# A minibinder against bacterial Slr1999

## The starting interface

We begin with an 86-residue minibinder, set against a helix and the neighbouring strands of the bacterial protein Slr1999.

Target sequence: MKVKVILKILERDGWYVARIRGSHRQLKHPHKAGLVTVLGKPSDELAPGTLASILKQSSQAIRYYFMKYLVIIETTTTGFSAYSPDLPGCVATGKTKQEVEQNMSEAIAFHLEGMRLEGLTIPEPTSFSAYVTVAA

Starting binder: EKLMSESVIKKIAKALKKEFPDVSYEEIAKYLRRPPKIAVRLVKNLIVRKLGDFPEGGKPTKKQREKTERRKKKVEKIVEKVLKKQ

A model of the two together, with the target as the first chain:
Amino acid sequence: MKVKVILKILERDGWYVARIRGSHRQLKHPHKAGLVTVLGKPSDELAPGTLASILKQSSQAIRYYFMKYLVIIETTTTGFSAYSPDLPGCVATGKTKQEVEQNMSEAIAFHLEGMRLEGLTIPEPTSFSAYVTVAA
Amino acid sequence: EKLMSESVIKKIAKALKKEFPDVSYEEIAKYLRRPPKIAVRLVKNLIVRKLGDFPEGGKPTKKQREKTERRKKKVEKIVEKVLKKQ
Repeated sequence: MKVKVILKILERDGWYVARIRGSHRQLKHPHKAGLVTVLGKPSDELAPGTLASILKQSSQAIRYYFMKYLVIIETTTTGFSAYSPDLPGCVATGKTKQEVEQNMSEAIAFHLEGMRLEGLTIPEPTSFSAYVTVAA
Repeated sequence: EKLMSESVIKKIAKALKKEFPDVSYEEIAKYLRRPPKIAVRLVKNLIVRKLGDFPEGGKPTKKQREKTERRKKKVEKIVEKVLKKQ
């Protein structure tokens, strides 16, 4: 994940860059206490421990932007349909596999944002896929 | 994109409440206080989430998928109709 991606997610959650000091950006939120420090240039890859630190500094509120939900894609007569077992009511369609994947990604993002705005607990992703070879 | 006026928001929320009586007017109006493109997408999601009878962990039926699409289109039509009159 590139540093610019985490900066965009923080900006979406309402954080703004208050100070730049070398390669360090210090972000503030108008309604949340504290600072989030993001190391590195926007084009740099984010170090593994840095993401965990950013999640902690931002009070875990942006965590759902990184949650991975199982998406099941099926062929239909007019293209493709997608749903997630962990997110009832979150569905998308598309004419191509790539289109339905993009539409489902957006649908999940708005579904989670809506739940957050309502103060609902965000469902944990608990579904996984597996393929089992069966001996004849 | 500019926020909709409270007058427009009330008109849209009233029209959506009439079409979807089991969804709260206050919740609809809350989401309409966002920029219009975002507001429409959030309201679509709200209505589908509140009115959907999706099985836990289960696959939505073909009828449930079709109903979901119909509801999303109805929301778009209602919002478009109110905005067209402004």

The binder's second and third helices meet the target helix that carries Phe110, His111, Leu117 and Glu118. A binder loop and the fourth helix then reach across to the target's strands, around Tyr83 and Val91. Every structure and outcome here is computed, and none is measured. Each candidate is compared with the working design, the best one so far.

## Along the target helix

With our first edit, K30R, what happens to predicted binding is that it stays put. The binder's Lys30, in helix 2, hydrogen-bonds to the backbone of target Leu117. Arginine keeps the positive charge but only grazes Leu117 and Glu118, so that bond seems to count for little. We keep lysine.

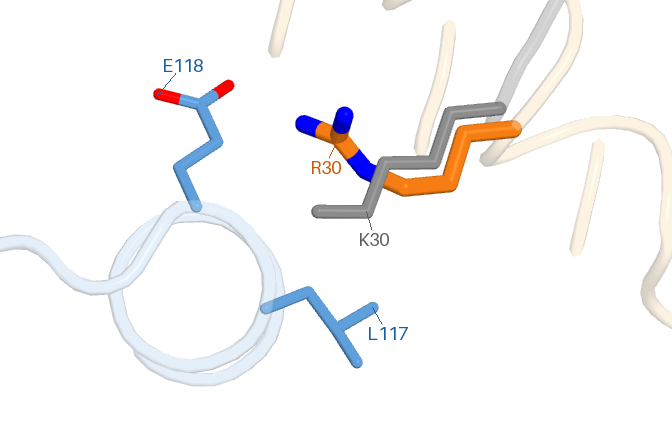
K30R beside target Leu117 and Glu118, with the old side chain gray, the new one orange and target residues blue. Throughout, dashed lines are the polar contacts of just the one model drawn; some don't hold up in repeat predictions, and the text doesn't count them.

If we introduce N45Q in helix 3, binding is predicted to improve. Asparagine rests against target His111 and hydrogen-bonds to it. Glutamine does both and, being one carbon longer, also reaches Phe110. Nearby packing increases, although the binder's Arg34 loses its salt bridge to target Glu113. The extra reach probably explains the gain, and N45Q enters the working design.

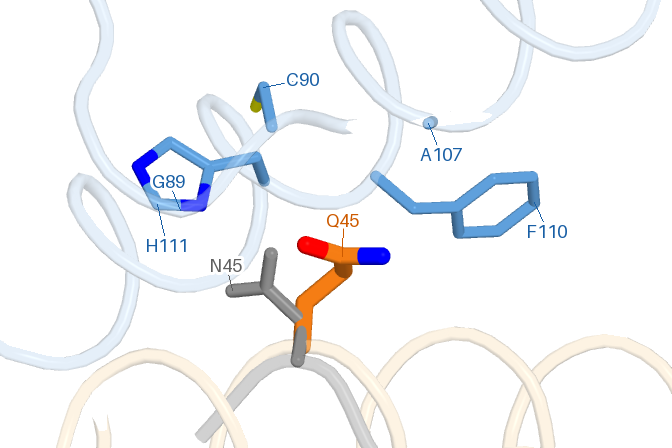
N45Q with target Gly89, Cys90, Ala107, Phe110 and His111.

## The binder loop and its flanking helices

Set against the working design, G57Y is inferior in predicted binding. The binder's Gly57 lies in the loop, just brushing target Pro85, and with tyrosine no reliable bound arrangement emerges. Perhaps the ring has no room, or the loop needs glycine's backbone freedom. Glycine stays.

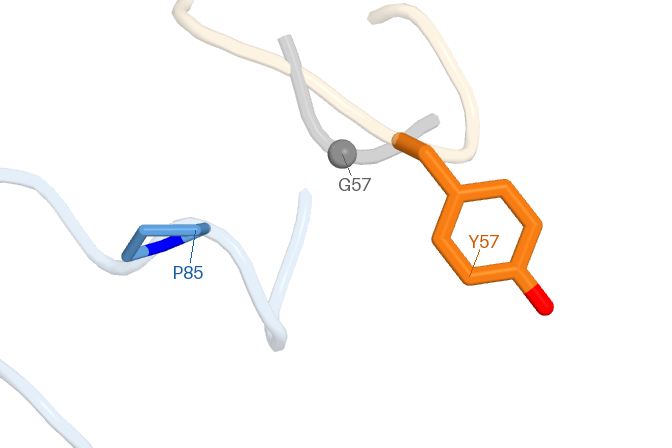
G57Y overlaid on the earlier design's pose, near target Pro85.

Next we evaluate R49Q, which badly hurts modelled binding. Arg49 extends from helix 3 to lie against target His111 and Met115, and in the starting design it also pairs with Glu118. Glutamine is shorter and uncharged, and the complex becomes too uncertain to read contacts from. We infer that length, charge or both matter here, and retain arginine.

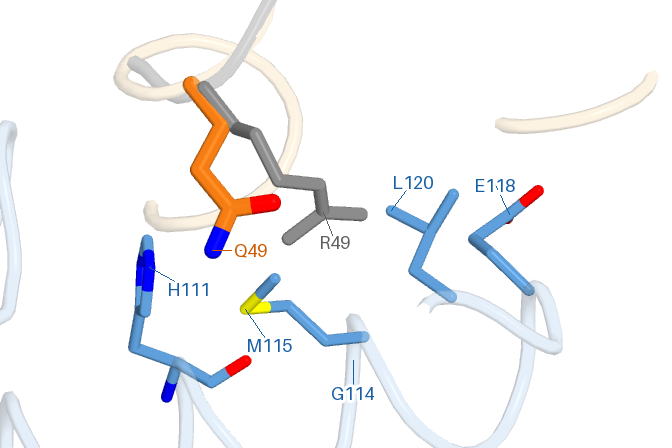
R49Q overlaid on the earlier design's pose, with target His111, Gly114, Met115, Glu118 and Leu120.

The G57V/R65K/K72L candidate is expected to lose a great deal of affinity. It replaces the loop glycine and two hydrogen-bonding residues in helix 4: Arg65, which meets target Ser81, and Lys72, which meets the backbone of Val91. Leucine's side chain cannot make such a bond, but with three edits and no trustworthy placement, we cannot assign blame. All three are dropped.

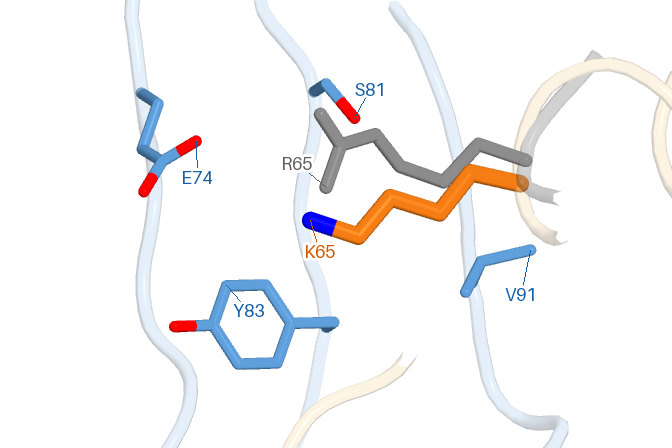
R65K overlaid on the earlier design's pose, with target Glu74, Ser81, Tyr83 and Val91.

With R65I, the predicted grip on the target tightens. Isoleucine gives up the hydrogen bond to target Ser81 and settles against Val91. The binder's Glu69 also gains contact with target Ala92 and a hydrogen bond to Thr93. A compact nonpolar side chain seems to suit this strand surface better than a long charged one, and we carry R65I forward.

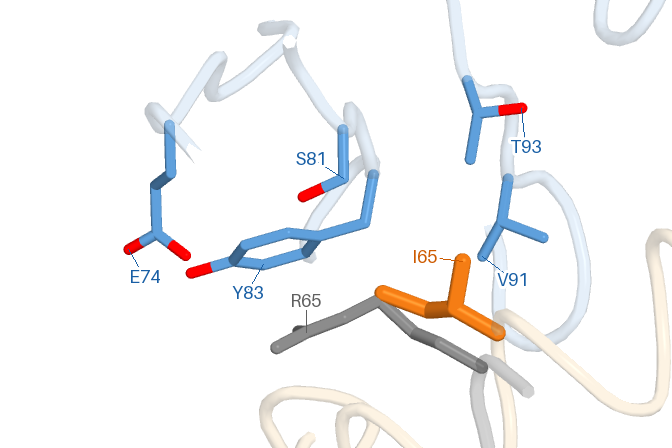
R65I with target Glu74, Ser81, Tyr83, Val91 and Thr93.

## Around target Phe110 and Glu118

What happens with the reversal Q45N is that predicted binding goes down. Asparagine keeps the hydrogen bond to target His111 but no longer reaches Ala107 or Phe110. The binder's Arg34 recovers its salt bridge, while Ile65 and Glu69 lose packing on the strands. This supports our reading that glutamine's length matters, so Gln45 stays.

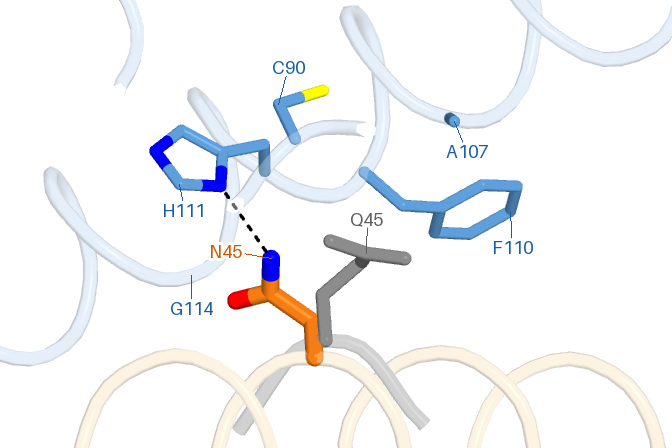
Q45N with target Cys90, Ala107, Phe110, His111 and Gly114.

If Y31H goes into helix 2, modelled binding improves. Tyrosine hydrogen-bonds to target Glu118 and the backbone of Gly114. Histidine makes neither bond, yet still lies against Leu117 and Glu118, and the binder's Lys50 gains a salt bridge to Glu118. The smaller ring may leave that carboxylate free for a charged partner. Y31H joins the working design.

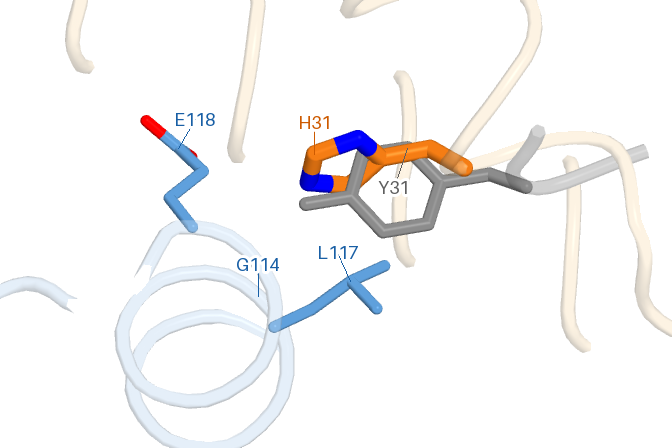
Y31H with target Gly114, Leu117 and Glu118.

We compare R34Y/L46Y/E69W with the working design and find its predicted binding far inferior. Arg34, in a binder loop, and Leu46, in helix 3, have only glancing contacts. As tyrosines they touch more: Tyr46 meets target Glu118, while Tyr34 bonds to Glu113 and reaches another target patch around His29 and Pro30.

Meanwhile, Trp69 loses glutamate's hydrogen bond to target Thr93, and the binder's Lys30 and Gln45 lose their hydrogen bonds too. The bulky rings together may push the binder out of position. We keep none of them.

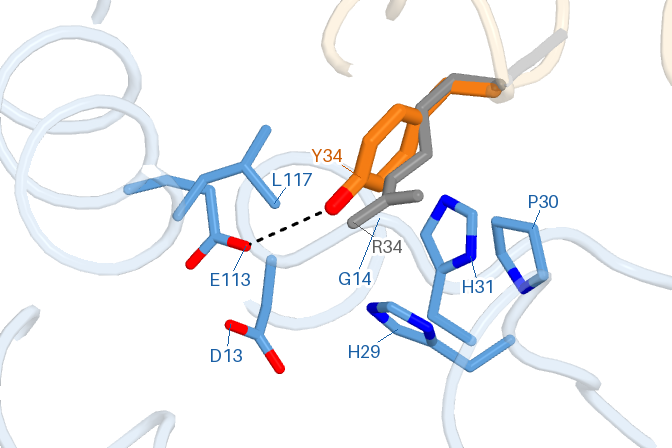
R34Y with the old binder overlaid on the new pose, showing target Gly14, His29, Pro30, His31, Glu113 and Leu117.

Evaluating L42I in helix 3, we see that it hurts computed binding. Both isomers sit against target Phe110 and Glu113, but with isoleucine the binder's Arg49 loses its contact with Gly114 and its hydrogen bond to the His111 backbone. Branching nearer the backbone may subtly change how the helices meet. Leucine remains.

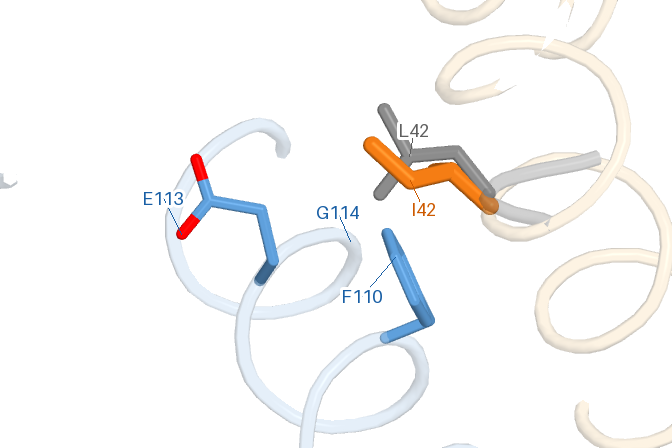
L42I with target Phe110, Glu113 and Gly114.

The R41M/L42H/F54L candidate is predicted to lose affinity. Met41 still touches target Phe110 but lacks arginine's salt bridge to Glu106. His42 keeps leucine's partners, though it is more polar, and in the loop Leu54 falls short of target Pro88, which phenylalanine reaches. The binder's Gln45 also trades its bond with His111 for one to the Gly89 backbone. We cannot separate these effects, and the set is discarded.

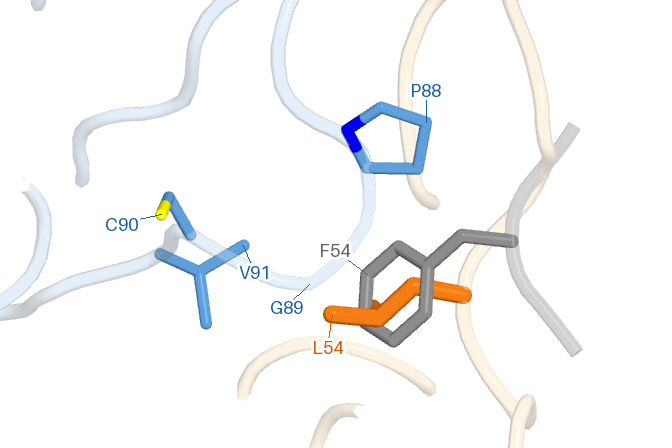
F54L with target Pro88, Gly89, Cys90 and Val91.

## The margins of the interface

With E69Q, the modelled grip neither tightens nor loosens. In helix 4, glutamate and glutamine both lie against target Thr93 and hydrogen-bond to it. A threonine hydroxyl can pair with either, so the charge appears dispensable. The working design keeps glutamate.

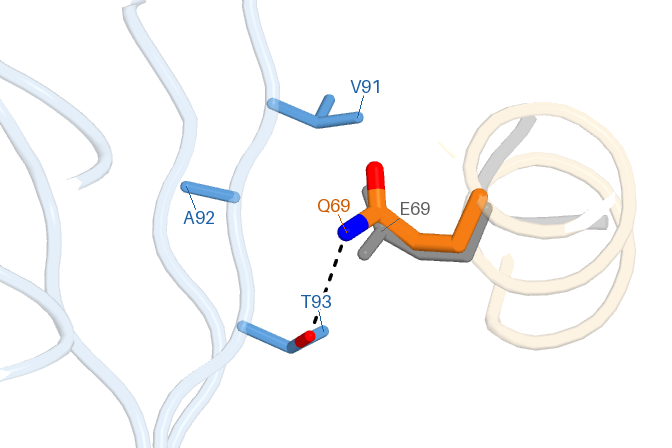
E69Q with target Val91, Ala92 and Thr93.

What happens with E27L/R33K/R41G is that predicted binding goes up. The binder's Glu27, in helix 2, holds a negative charge close to target Glu118, and leucine replaces that likely repulsion with packing. Binder position 33 has no lasting target contact as arginine or lysine. Gly41 gives up the salt bridge to target Glu106 and scarcely meets Phe110.

Relief of the charge clash is an appealing explanation, but no edit is isolated here. All three are carried forward.

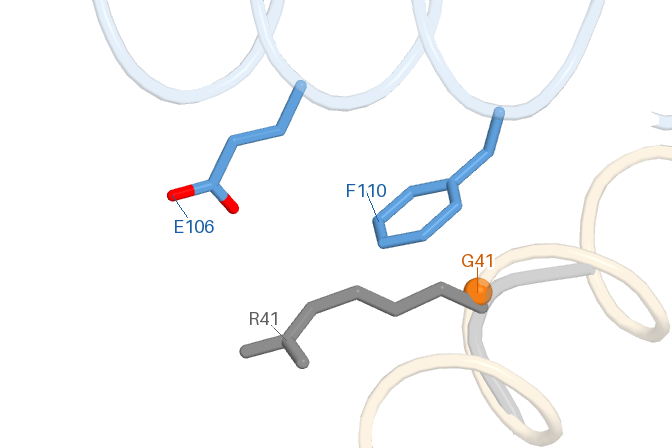
R41G with target Glu106 and Phe110.

If we now introduce G41I, binding is expected to weaken. Isoleucine reaches target Glu106 and Phe110, adding contact where glycine has almost none, yet the binder's distant Ile65 comes away from target Val91. Bulk here may tilt the binder at the expense of the strand contact. We keep Gly41.

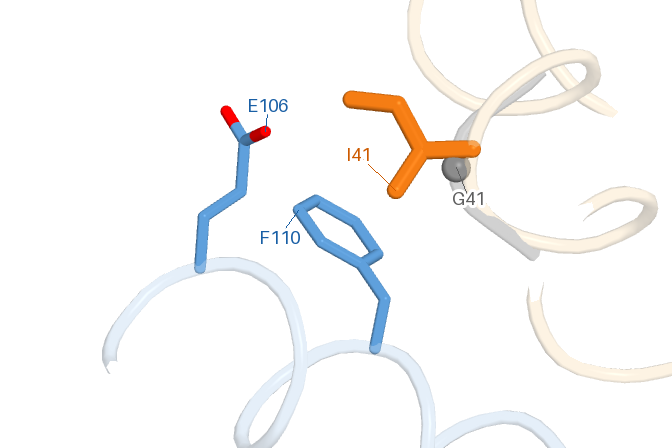
G41I with target Glu106 and Phe110.

Placed beside the working design, K59R/T61S/E69Q is indistinguishable in predicted binding. In the binder loop, Arg59 reproduces lysine's salt bridge to target Glu74 and its contact with Tyr83, while position 61 stays clear of the target. Gln69 preserves the bond to Thr93. These conservative edits change little, and none is adopted.

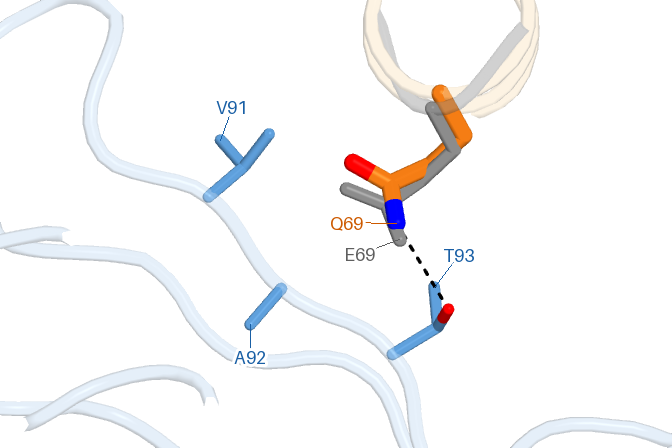
E69Q, from the three-edit candidate, with target Val91, Ala92 and Thr93.

We evaluate E76K, which neither helps nor hurts computed binding. This helix 4 position makes no sustained target contact with either side chain, which probably explains why reversing its charge goes unnoticed. Glu76 stays.

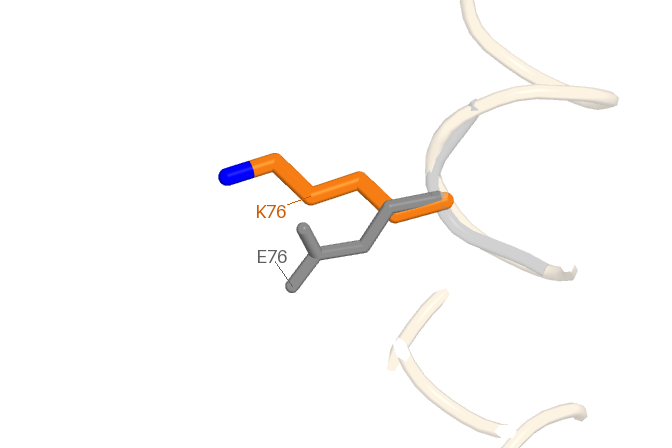
E76K, with no target residue close enough to be drawn.

Tried alone on the current working design, E69Q is predicted to keep the same affinity. Once again, the amide matches the carboxylate's packing and hydrogen bond at target Thr93. We leave Glu69 in place.

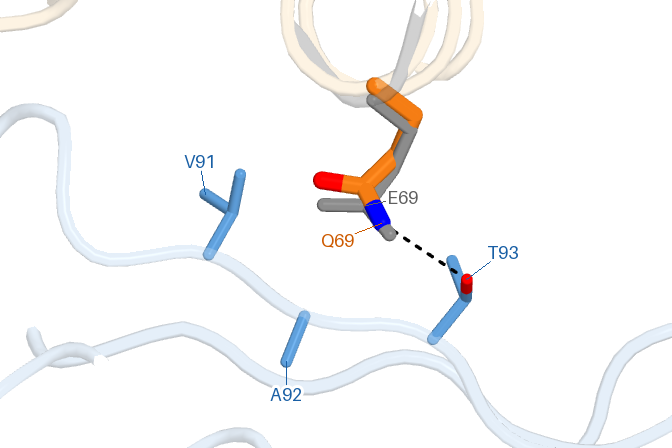
E69Q beside target Val91, Ala92 and Thr93.

## What the target asks of a binder

The best design carries E27L/Y31H/R33K/R41G/N45Q/R65I. Its predicted binding is far better than that of the start, and its interface is modelled with confidence.

Final binder: EKLMSESVIKKIAKALKKEFPDVSYELIAKHLKRPPKIAVGLVKQLIVRKLGDFPEGGKPTKKQIEKTERRKKKVEKIVEKVLKKQ

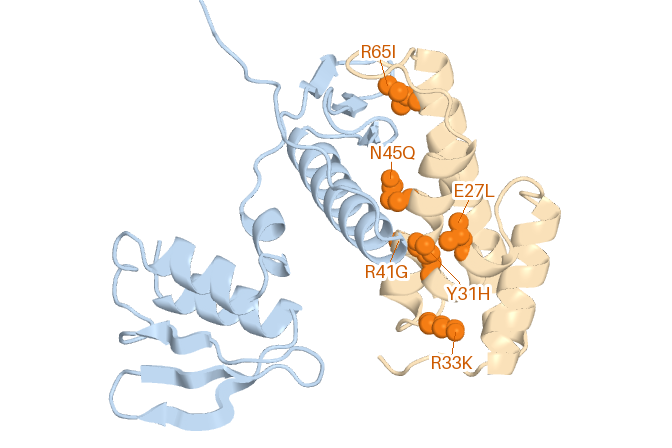
The final complex, with the target pale blue, the binder pale orange and side chains that differ from the start as orange spheres.

Along the target helix, the predictions favor a closely fitted binder helix 3. That means Leu42 against target Phe110 and Glu113, Gln45 bonding to His111 while reaching Phe110, and the long, positive Arg49 spanning His111 to Glu118. Around target Glu118, they favor histidine over tyrosine at binder position 31, with Lys50 supplying another salt bridge. Uncharged Leu27 fits too, though it is only tested alongside other edits.

On the strands, the predictions favor nonpolar Ile65 against target Val91. Binder position 69 can bond to Thr93 as glutamate or glutamine, and position 59 appears able to pair with Glu74 as lysine or arginine. The best design also retains Phe54 against target Pro88 and Gly89, and Lys72 at the Val91 backbone, though neither is tested alone.

The predictions argue against shortening binder residues 45 or 49, putting isoleucine at 41 or 42, replacing Gly57 with a bulky residue, or adding several large rings at once. On this target, a new contact appears to be worth having only if the helix and strand contacts survive it.